An aspartate, flanked by a second aspartate and an arginine and close to a patch of hydrophobic side chains, marks this site on shikimate kinase from Rhodobacterales. The binder facing it is a 63-residue minibinder with three helices.

Target sequence: MAARLKKTVVLVGMMGAGKSAIGTGLSKRLGVPFRDSDAEIELAADRTIAEIFERDGEAFFRDRESEVISRLLDGRPAILSTGGGAFLAERNRRMIHERGVSILLKADVELLWNRVKHKTNRPLLRTPNPRATLEAIYAERAPIYAKADLAVQARSEYAISEMVEQVVKALRSRPDVLEDC

Starting binder: QYDPDSDDEDVRLEAAVKNVKDKVFKGYTREEKMKLLYEILRGYFGFSANIAESLVESHFKEQ

Predicted complex (target, then binder):
């Protein structure tokens, strides 16, 4: 019934997996904040990601990203969304594994495609073969996303609340992360 | 509210393309803008060289 989050949960997943919607739902369900590491980086720098890259470069961004993730992992438990490349860095994966928990919102490429194809202004629709672009990204990221601590399979018939409950069920497999009260 | 296809990465990619093309780097040539976008696609998003090249070409291709 009532549950208390003891460690920050980092959501991992492809575009179209629903990280923002599920993160918001999970935040409400568990009574914890929803945080975005990129928003924290931009706020601290008073600059957009593009401006940081142009002015200070990738290495500076990655160091700031790891510092922000580290700080957020030490704070009160929350639901954390990270930038697209954050989980690709082993240093970040190690911190999350040791001090929080990562959970993959796992989705078949067909499900992802059906969710993203409807938005005509999506960046992927501006390539010669948007489906092939999605498949290529999926293939490249899947082995790294498989390194997440937990995984929950998304299904086309799930409402947001149903997917949130599947995530809560997975978190209950880790009593060090989610304590029933 | 019930939009399961919401995706922060897509929003961030759209914003990155817009910032590079339209408003932050007014003195840059087309080639300099393409190079910056490539660096963001590779460095921030972690896309492979082939994917990053394809995306840069598509977003700077004239209609």
């Amino acid at each position: 019934m009532a549950a208390r989050l003891k460690k920050t949960v980092v959501l991992v997943g492809m575009m179209g997996a629903g990280k923002s919607a599920i993160g918001t739902g999970l935040s409400k369900r568990l009574g914890v904040p929803f945080r975005d590491s990129d928003a924290e980086i931009e706020l601290a720098a008073d600059r957009t990601i593009a401006e940081i890259f142009e002015r200070d470069g990738e290495a500076f961004f990655r160091d700031r990203e790891s510092e922000v993730i580290s700080r957020l992992l030490d704070g009160r438990p929350a639901i954390l969304s990270t930038g697209g490349g954050a989980f690709l860095a082993e240093r970040n994966r190690r911190m999350i594994h040791e001090r929080g928990v990562s959970i993959l919102l796992k989705a078949d490429v067909e499900l992802l495609w059906n969710r993203v194809k409807h938005k005509t202004n999506r960046p992927l629709l501006r390539t010669p073969n948007p489906r092939a672009t999605l498949e290529a990204i999926y293939a490249e990221r899947a082995p790294i996303y498989a390194k997440a601590d937990l995984a929950v399979q998304a299904r086309s018939e799930y409402a947001i609340s149903e997917m949130v409950e599947q995530v809560v069920k997975a978190l209950r497999s880790r009593p060090d992360v989610l304590e029933d009260c | 509210q019930y939009d399961p296809d919401s995706d922060d990465e897509d929003v961030r990619l759209e914003a990155a393309v817009k910032n590079v093309k339209d408003k932050v780097f007014k003195g840059y040539t087309r080639e300099e803008k393409m190079k910056l976008l490539y660096e963001i696609l590779r460095g921030y998003f972690g896309f492979s060289a082939n994917i990053a090249e394809s995306l840069v070409e598509s977003h700077f291709k004239e209609q």

That aspartate is the target's D38, which meets the binder's R12 and Y44. Each candidate makes its replacements in the baseline, the best binder so far. All structures and changes in binding described here come from computation, and none has been measured.

## Candidate 1: E9F and Y28H

True or false: E9F with Y28H weakens predicted binding.

Result: False; it barely shifts. In the binder's first helix, F9 gives up the glutamate's salt bridge with target R141 and adds packing against target M14 and L124, plausibly an even trade. In a binder loop, H28 keeps the tyrosine's hydrogen bond to target E54 but loses its packing. The starting design remains the baseline.

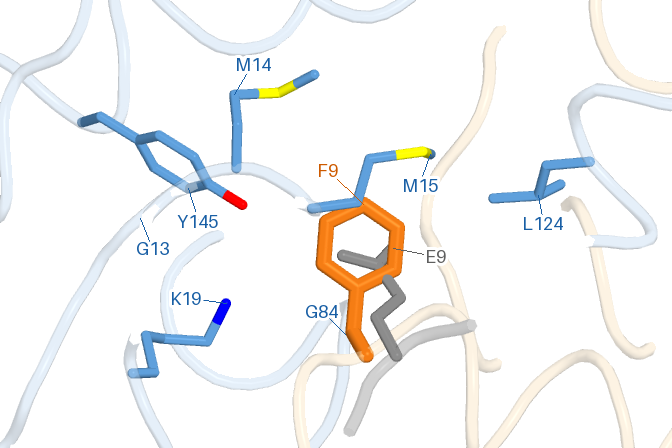
E9F near target M14, M15, G84 and L124, with the old side chain gray, the new one orange and target residues blue. Throughout, dashed lines are the polar contacts of just the one model drawn; the discussion ignores those that don't recur across predictions.

## Candidate 2: E9F and H59Q

What is the predicted effect of E9F with H59Q on binding?

Result: None. This time F9 lies against target R141, replacing the salt bridge with packing. In the binder's third helix, Q59 still touches target P123 but leaves R126, as does binder S58. Neither replacement is kept.

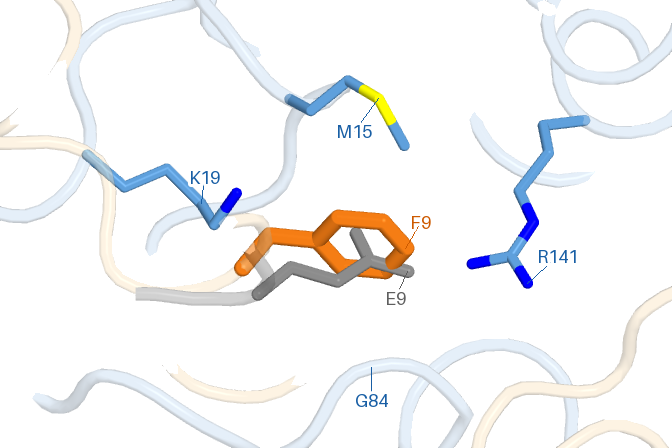
E9F beside target M15, G84 and R141.

## Candidate 3: P4W and S48N

With P4W and S48N, is the binder predicted to be stronger or weaker than the baseline?

Result: Neither; it is about equivalent. Near the binder's N-terminus, the proline touches target R115, while tryptophan also reaches G18, I22, I160 and M163. Binder N48 preserves the serine's hydrogen bond to target E140. The contacts do not explain why the extra packing earns nothing, and the baseline stands.

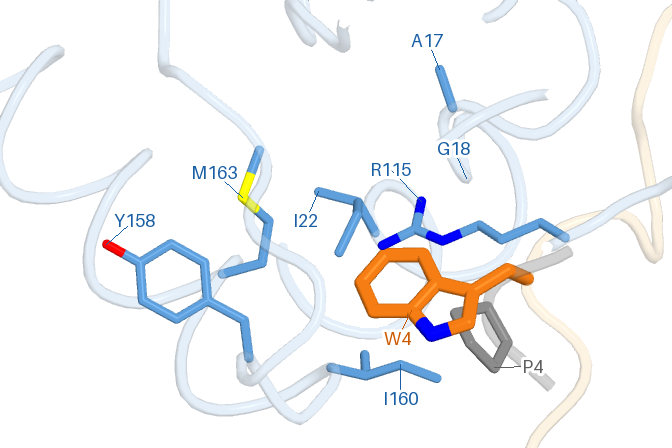
P4W among target G18, I22, R115, I160 and M163.

## Candidate 4: D5T and R12Q

Suppose D5T and R12Q are introduced. What happens to predicted binding?

Result: It stays put. In the first helix, Q12 exchanges the arginine's salt bridges with target D36 and D38 for hydrogen bonds to the backbone of target T82 and G84, which may compensate. Binder T5 loses the aspartate's contact with target K119 and only grazes R122. Both are dropped.

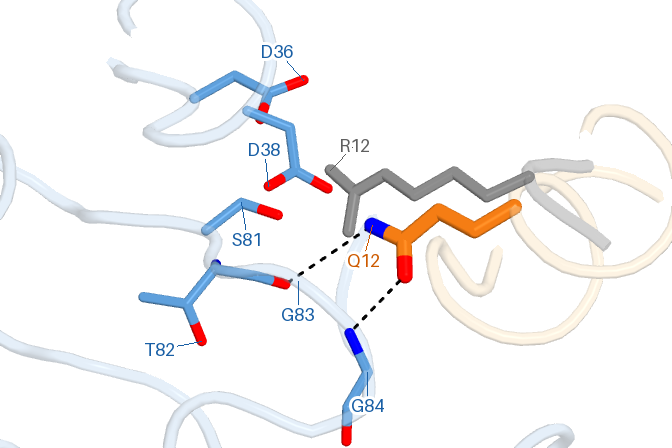
R12Q near target D36, D38, T82 and G84.

## Candidate 5: D8L and S48H

Do D8L and S48H damage predicted binding?

Result: They do not; it is stable. Leucine removes a first-helix negative charge lying close to target D36, but only brushes target S20, D36 and S81. Binder H48 forfeits the hydrogen bond to target E140. A small gain and loss may cancel, or both may matter little. The baseline is unchanged.

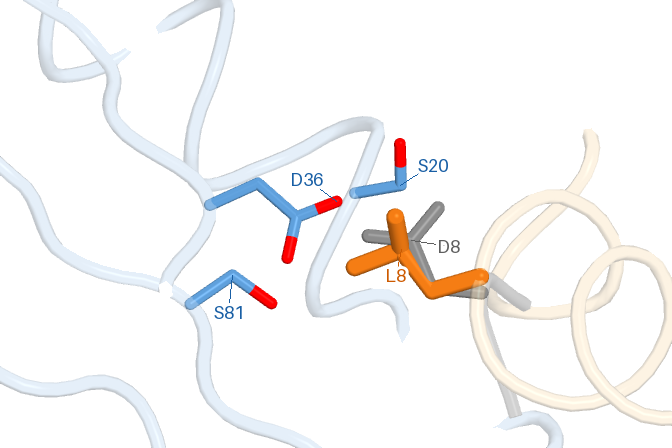
D8L facing target S20, D36 and S81.

## Candidate 6: R12K and F25L

Would you expect R12K and F25L to help the binder engage the target?

Result: No, modelled engagement seems unaffected. Lysine retains the positive charge and the salt bridges with target D36 and D38. Later in the same binder helix, the smaller L25 keeps the phenylalanine's contact with target E54 but loses A50 and E51. The pair is set aside.

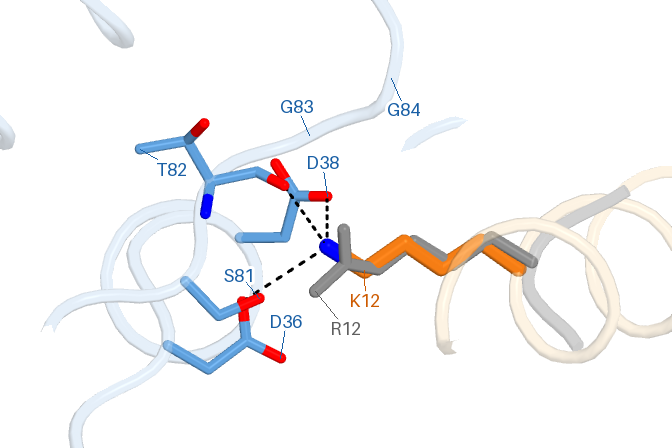
R12K beside target D36 and D38.

## Candidate 7: I40L and Y44F

True or false: I40L with Y44F makes a weaker predicted binder.

Result: False; there is little change. Both sit in the binder's second helix. L40 still rests on target A50 and F53 and adds I49. F44 keeps the tyrosine's packing and backbone bonds but, lacking a hydroxyl, cannot hydrogen-bond to target D38. That bond appears dispensable. Neither is carried forward.

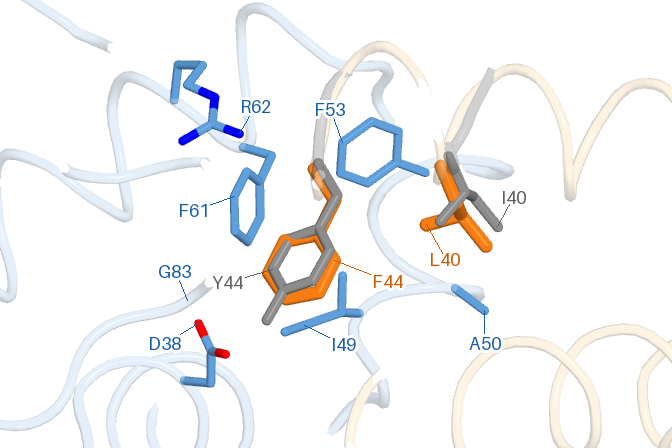
Y44F and I40L near target D38, I49, A50, F53 and F61.

## Candidate 8: D3M and D7G

What verdict describes the predicted change in binding from D3M and D7G?

Result: Negligible. Glycine removes the binder aspartate's packing on target M15, its hydrogen bond to the G16 backbone and its salt bridge with K19. Binder position 3 goes from glancing contact to none that persists. This N-terminal loop may contribute less than its contacts suggest. The baseline holds.

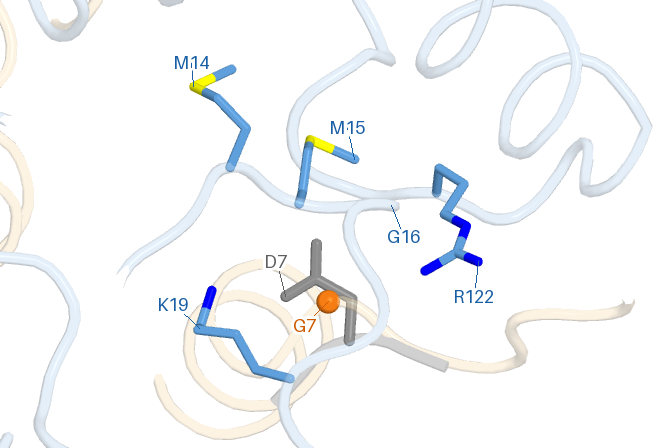
D7G near target M15, G16 and K19.

## Candidate 9: D8F and Y44K

Which better describes the prediction for D8F with Y44K, a stronger binder or a weaker one?

Result: A stronger binder. Binder F8 removes the like charge beside target D36 and packs against S20, F34 and S81, a fit leucine does not achieve. Binder K44 turns the hydrogen bond with target D38 into a salt bridge. Its long aliphatic stem still lies against target I49, F53 and F61, and its backbone bonds to R62 and G85 survive.

Lysine seems suited to a greasy pocket that ends in an acid, although either replacement could supply the gain. Both enter the baseline.

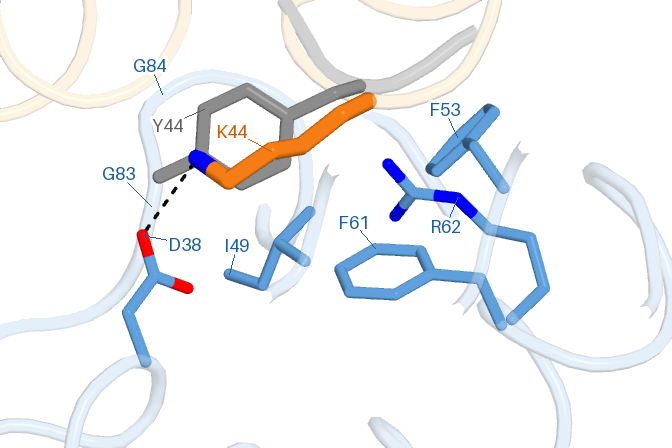
Y44K among target D38, I49, F53, F61 and R62.

## Candidate 10: D10N and R12Q

If D10N and R12Q go into this baseline, what happens to predicted binding?

Result: It holds level. In the first helix, neutral N10 touches target R122 without the aspartate's salt bridge. Binder Q12 again gives up the salt bridges with target D36 and D38, now hydrogen-bonding to D38 and the G84 backbone. A polar side chain seems sufficient at position 12. Neither is retained.

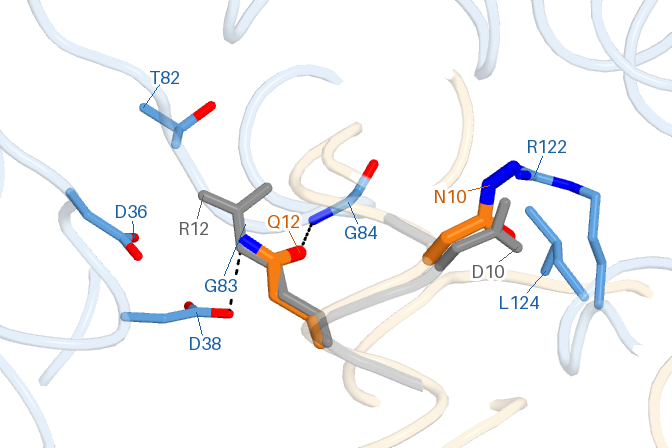
R12Q and D10N near target D36, D38, G84 and R122.

## Candidate 11: A15K and K23F

Do A15K and K23F harm predicted binding?

Result: They do not; it improves. Neither first-helix position has a lasting target contact beforehand. Binder K15 reaches far enough to form a salt bridge with target E42, while F23 lays its ring against target E51 and E54, whose carbon stems offer packing surface. The enlarged interface probably explains the gain, though the credit cannot be divided. Both join the baseline.

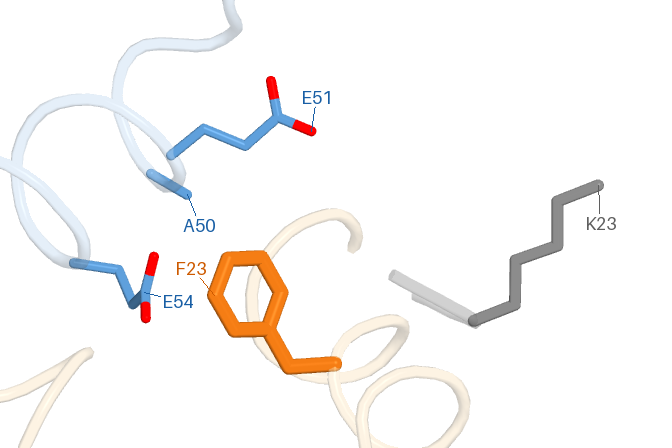
K23F near target A50, E51 and E54, with the old binder superimposed on the new pose.

## Candidate 12: L36P and F45N

Would you expect L36P and F45N to improve engagement?

Result: No, they are predicted to hinder it severely. Binder P36 loses the leucine's packing on target F53 and E54, and proline, with no backbone NH to donate, may distort the second helix. In that helix, N45 keeps the backbone hydrogen bond to target R141, but losing the ring could loosen the binder's own core. Both are discarded.

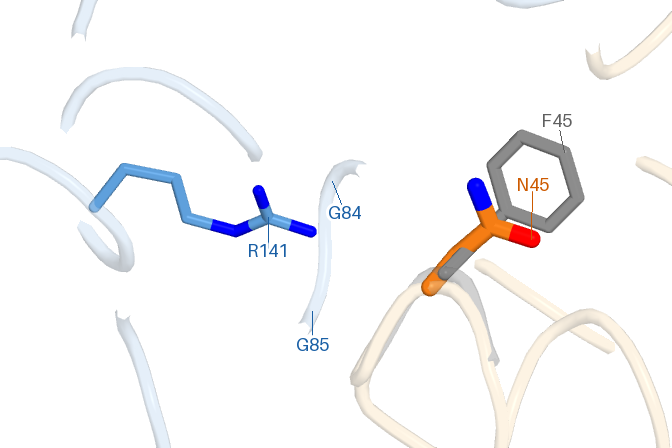
F45N near target G84, G85 and R141.

## Candidate 13: E9R and F47M

True or false: E9R with F47M lowers predicted affinity.

Result: True, it falls. Binder R9 loses the glutamate's contacts with target G84 and L124 and places a positive charge beside target R122. Since phenylalanine is tolerated here, repulsion is a likelier problem than the missing acid. In the loop after the second helix, M47 keeps target L124 but loses I137 and R141, which may also cost. The baseline stays.

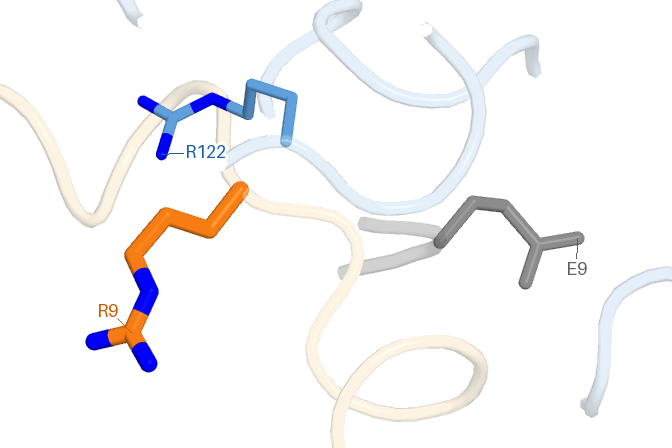
E9R beside target R122, with the old binder superimposed on the new pose.

## Candidate 14: E14L and H59Y

What is the predicted binding consequence of E14L with H59Y?

Result: Improvement. Binder L14 packs on target P123, as the glutamate does. Y59 likewise keeps the histidine's contacts with target P123 and R126, and neighbouring binder S58 gains a hydrogen bond to R126. With the partners so little changed, the explanation is tentative: leucine and a larger ring may cover the nonpolar proline better. Both are carried forward.

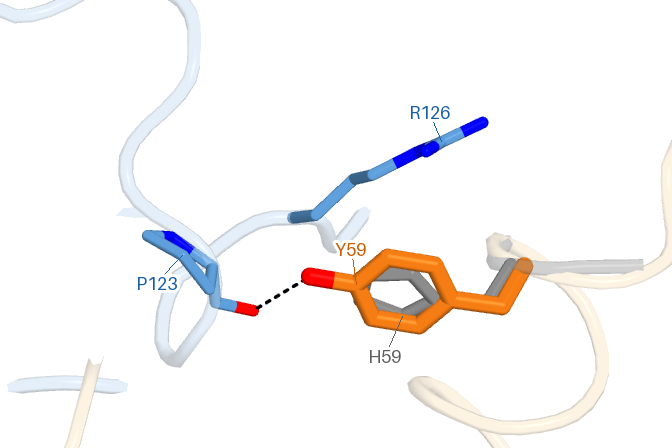
H59Y beside target P123 and R126.

## Candidate 15: E39Q and F47P

Do E39Q and F47P give a stronger or a weaker predicted binder?

Result: A much weaker one. In the second helix, Q39 only skims target F53, just like the glutamate. Binder P47 loses the phenylalanine's firm packing on target L124 and I137 and may also bend the loop. That makes F47P the likelier cause, though it is not tested alone. Neither is kept.

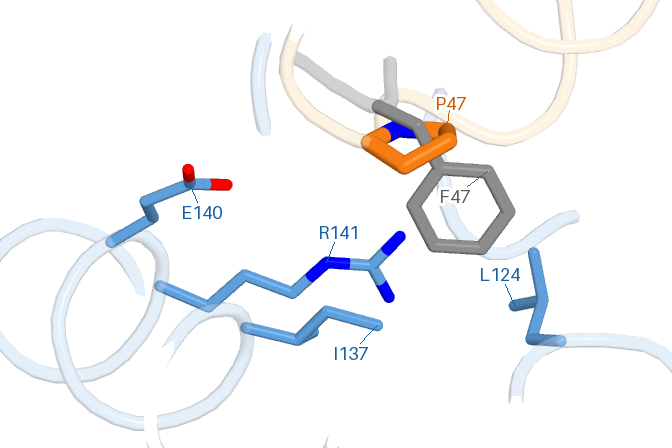
F47P near target L124, I137, E140 and R141.

## Candidate 16: L13A and A16V

Suppose L13A and A16V are introduced. How does predicted binding respond?

Result: It drops sharply. Alanine is too short to keep the binder leucine's packing on target P123 and L124, probably leaving a gap. Binder position 16 has no lasting target contact with either residue, though a branched valine could strain the first helix. Both are dropped.

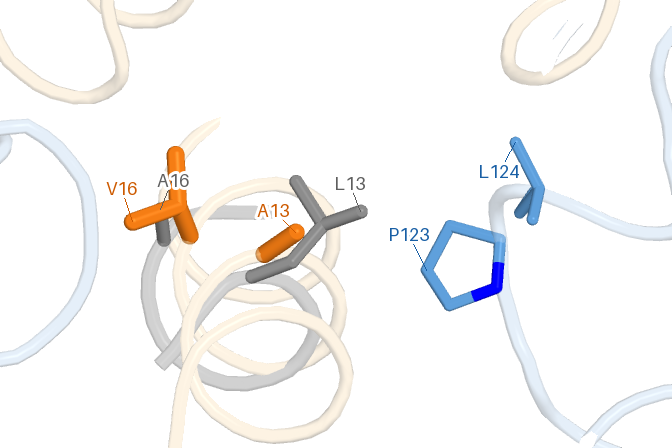
L13A and A16V with target P123 and L124.

## What the target wants

The best design overall is candidate 14, which carries D8F, E14L, A15K, K23F, Y44K and H59Y. It is predicted to bind far better than the start, with a confidently modelled interface.

Final binder: QYDPDSDFEDVRLLKAVKNVKDFVFKGYTREEKMKLLYEILRGKFGFSANIAESLVESYFKEQ

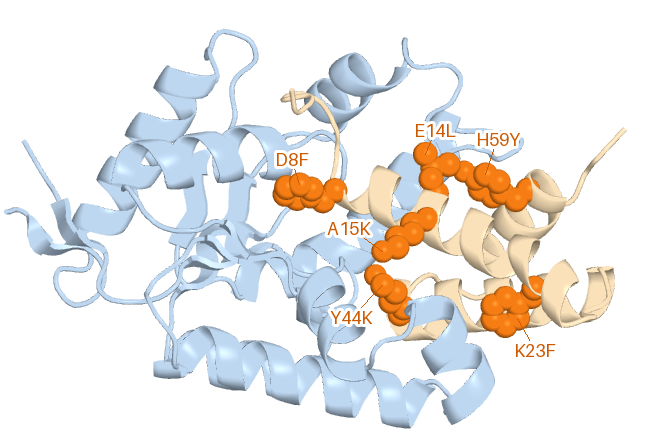
The final complex, with the target pale blue, the binder pale orange and side chains that differ from the start as orange spheres.

Because replacements come in pairs, each position's role is an inference. The predictions favor long, positive side chains facing the target's acids: binder K44 against D38 and K15 against E42. Binder position 12 accepts arginine, lysine or glutamine.

They also favor substantial hydrophobic or aromatic side chains. Binder L13, L14, F47 and Y59 cover the target's P123 and L124, with F47 extending to I137. Binder L36 and I40 rest on target F53, F8 meets target F34, and F23 lies across target E51 and E54. The binder's N-terminal loop and position 48 appear more forgiving.

The predictions argue against shrinking binder L13, replacing the ring at 47, putting proline at 36 or 47, and placing a positive charge at 9, near target R122. The companion replacements F45N and A16V also remain suspect.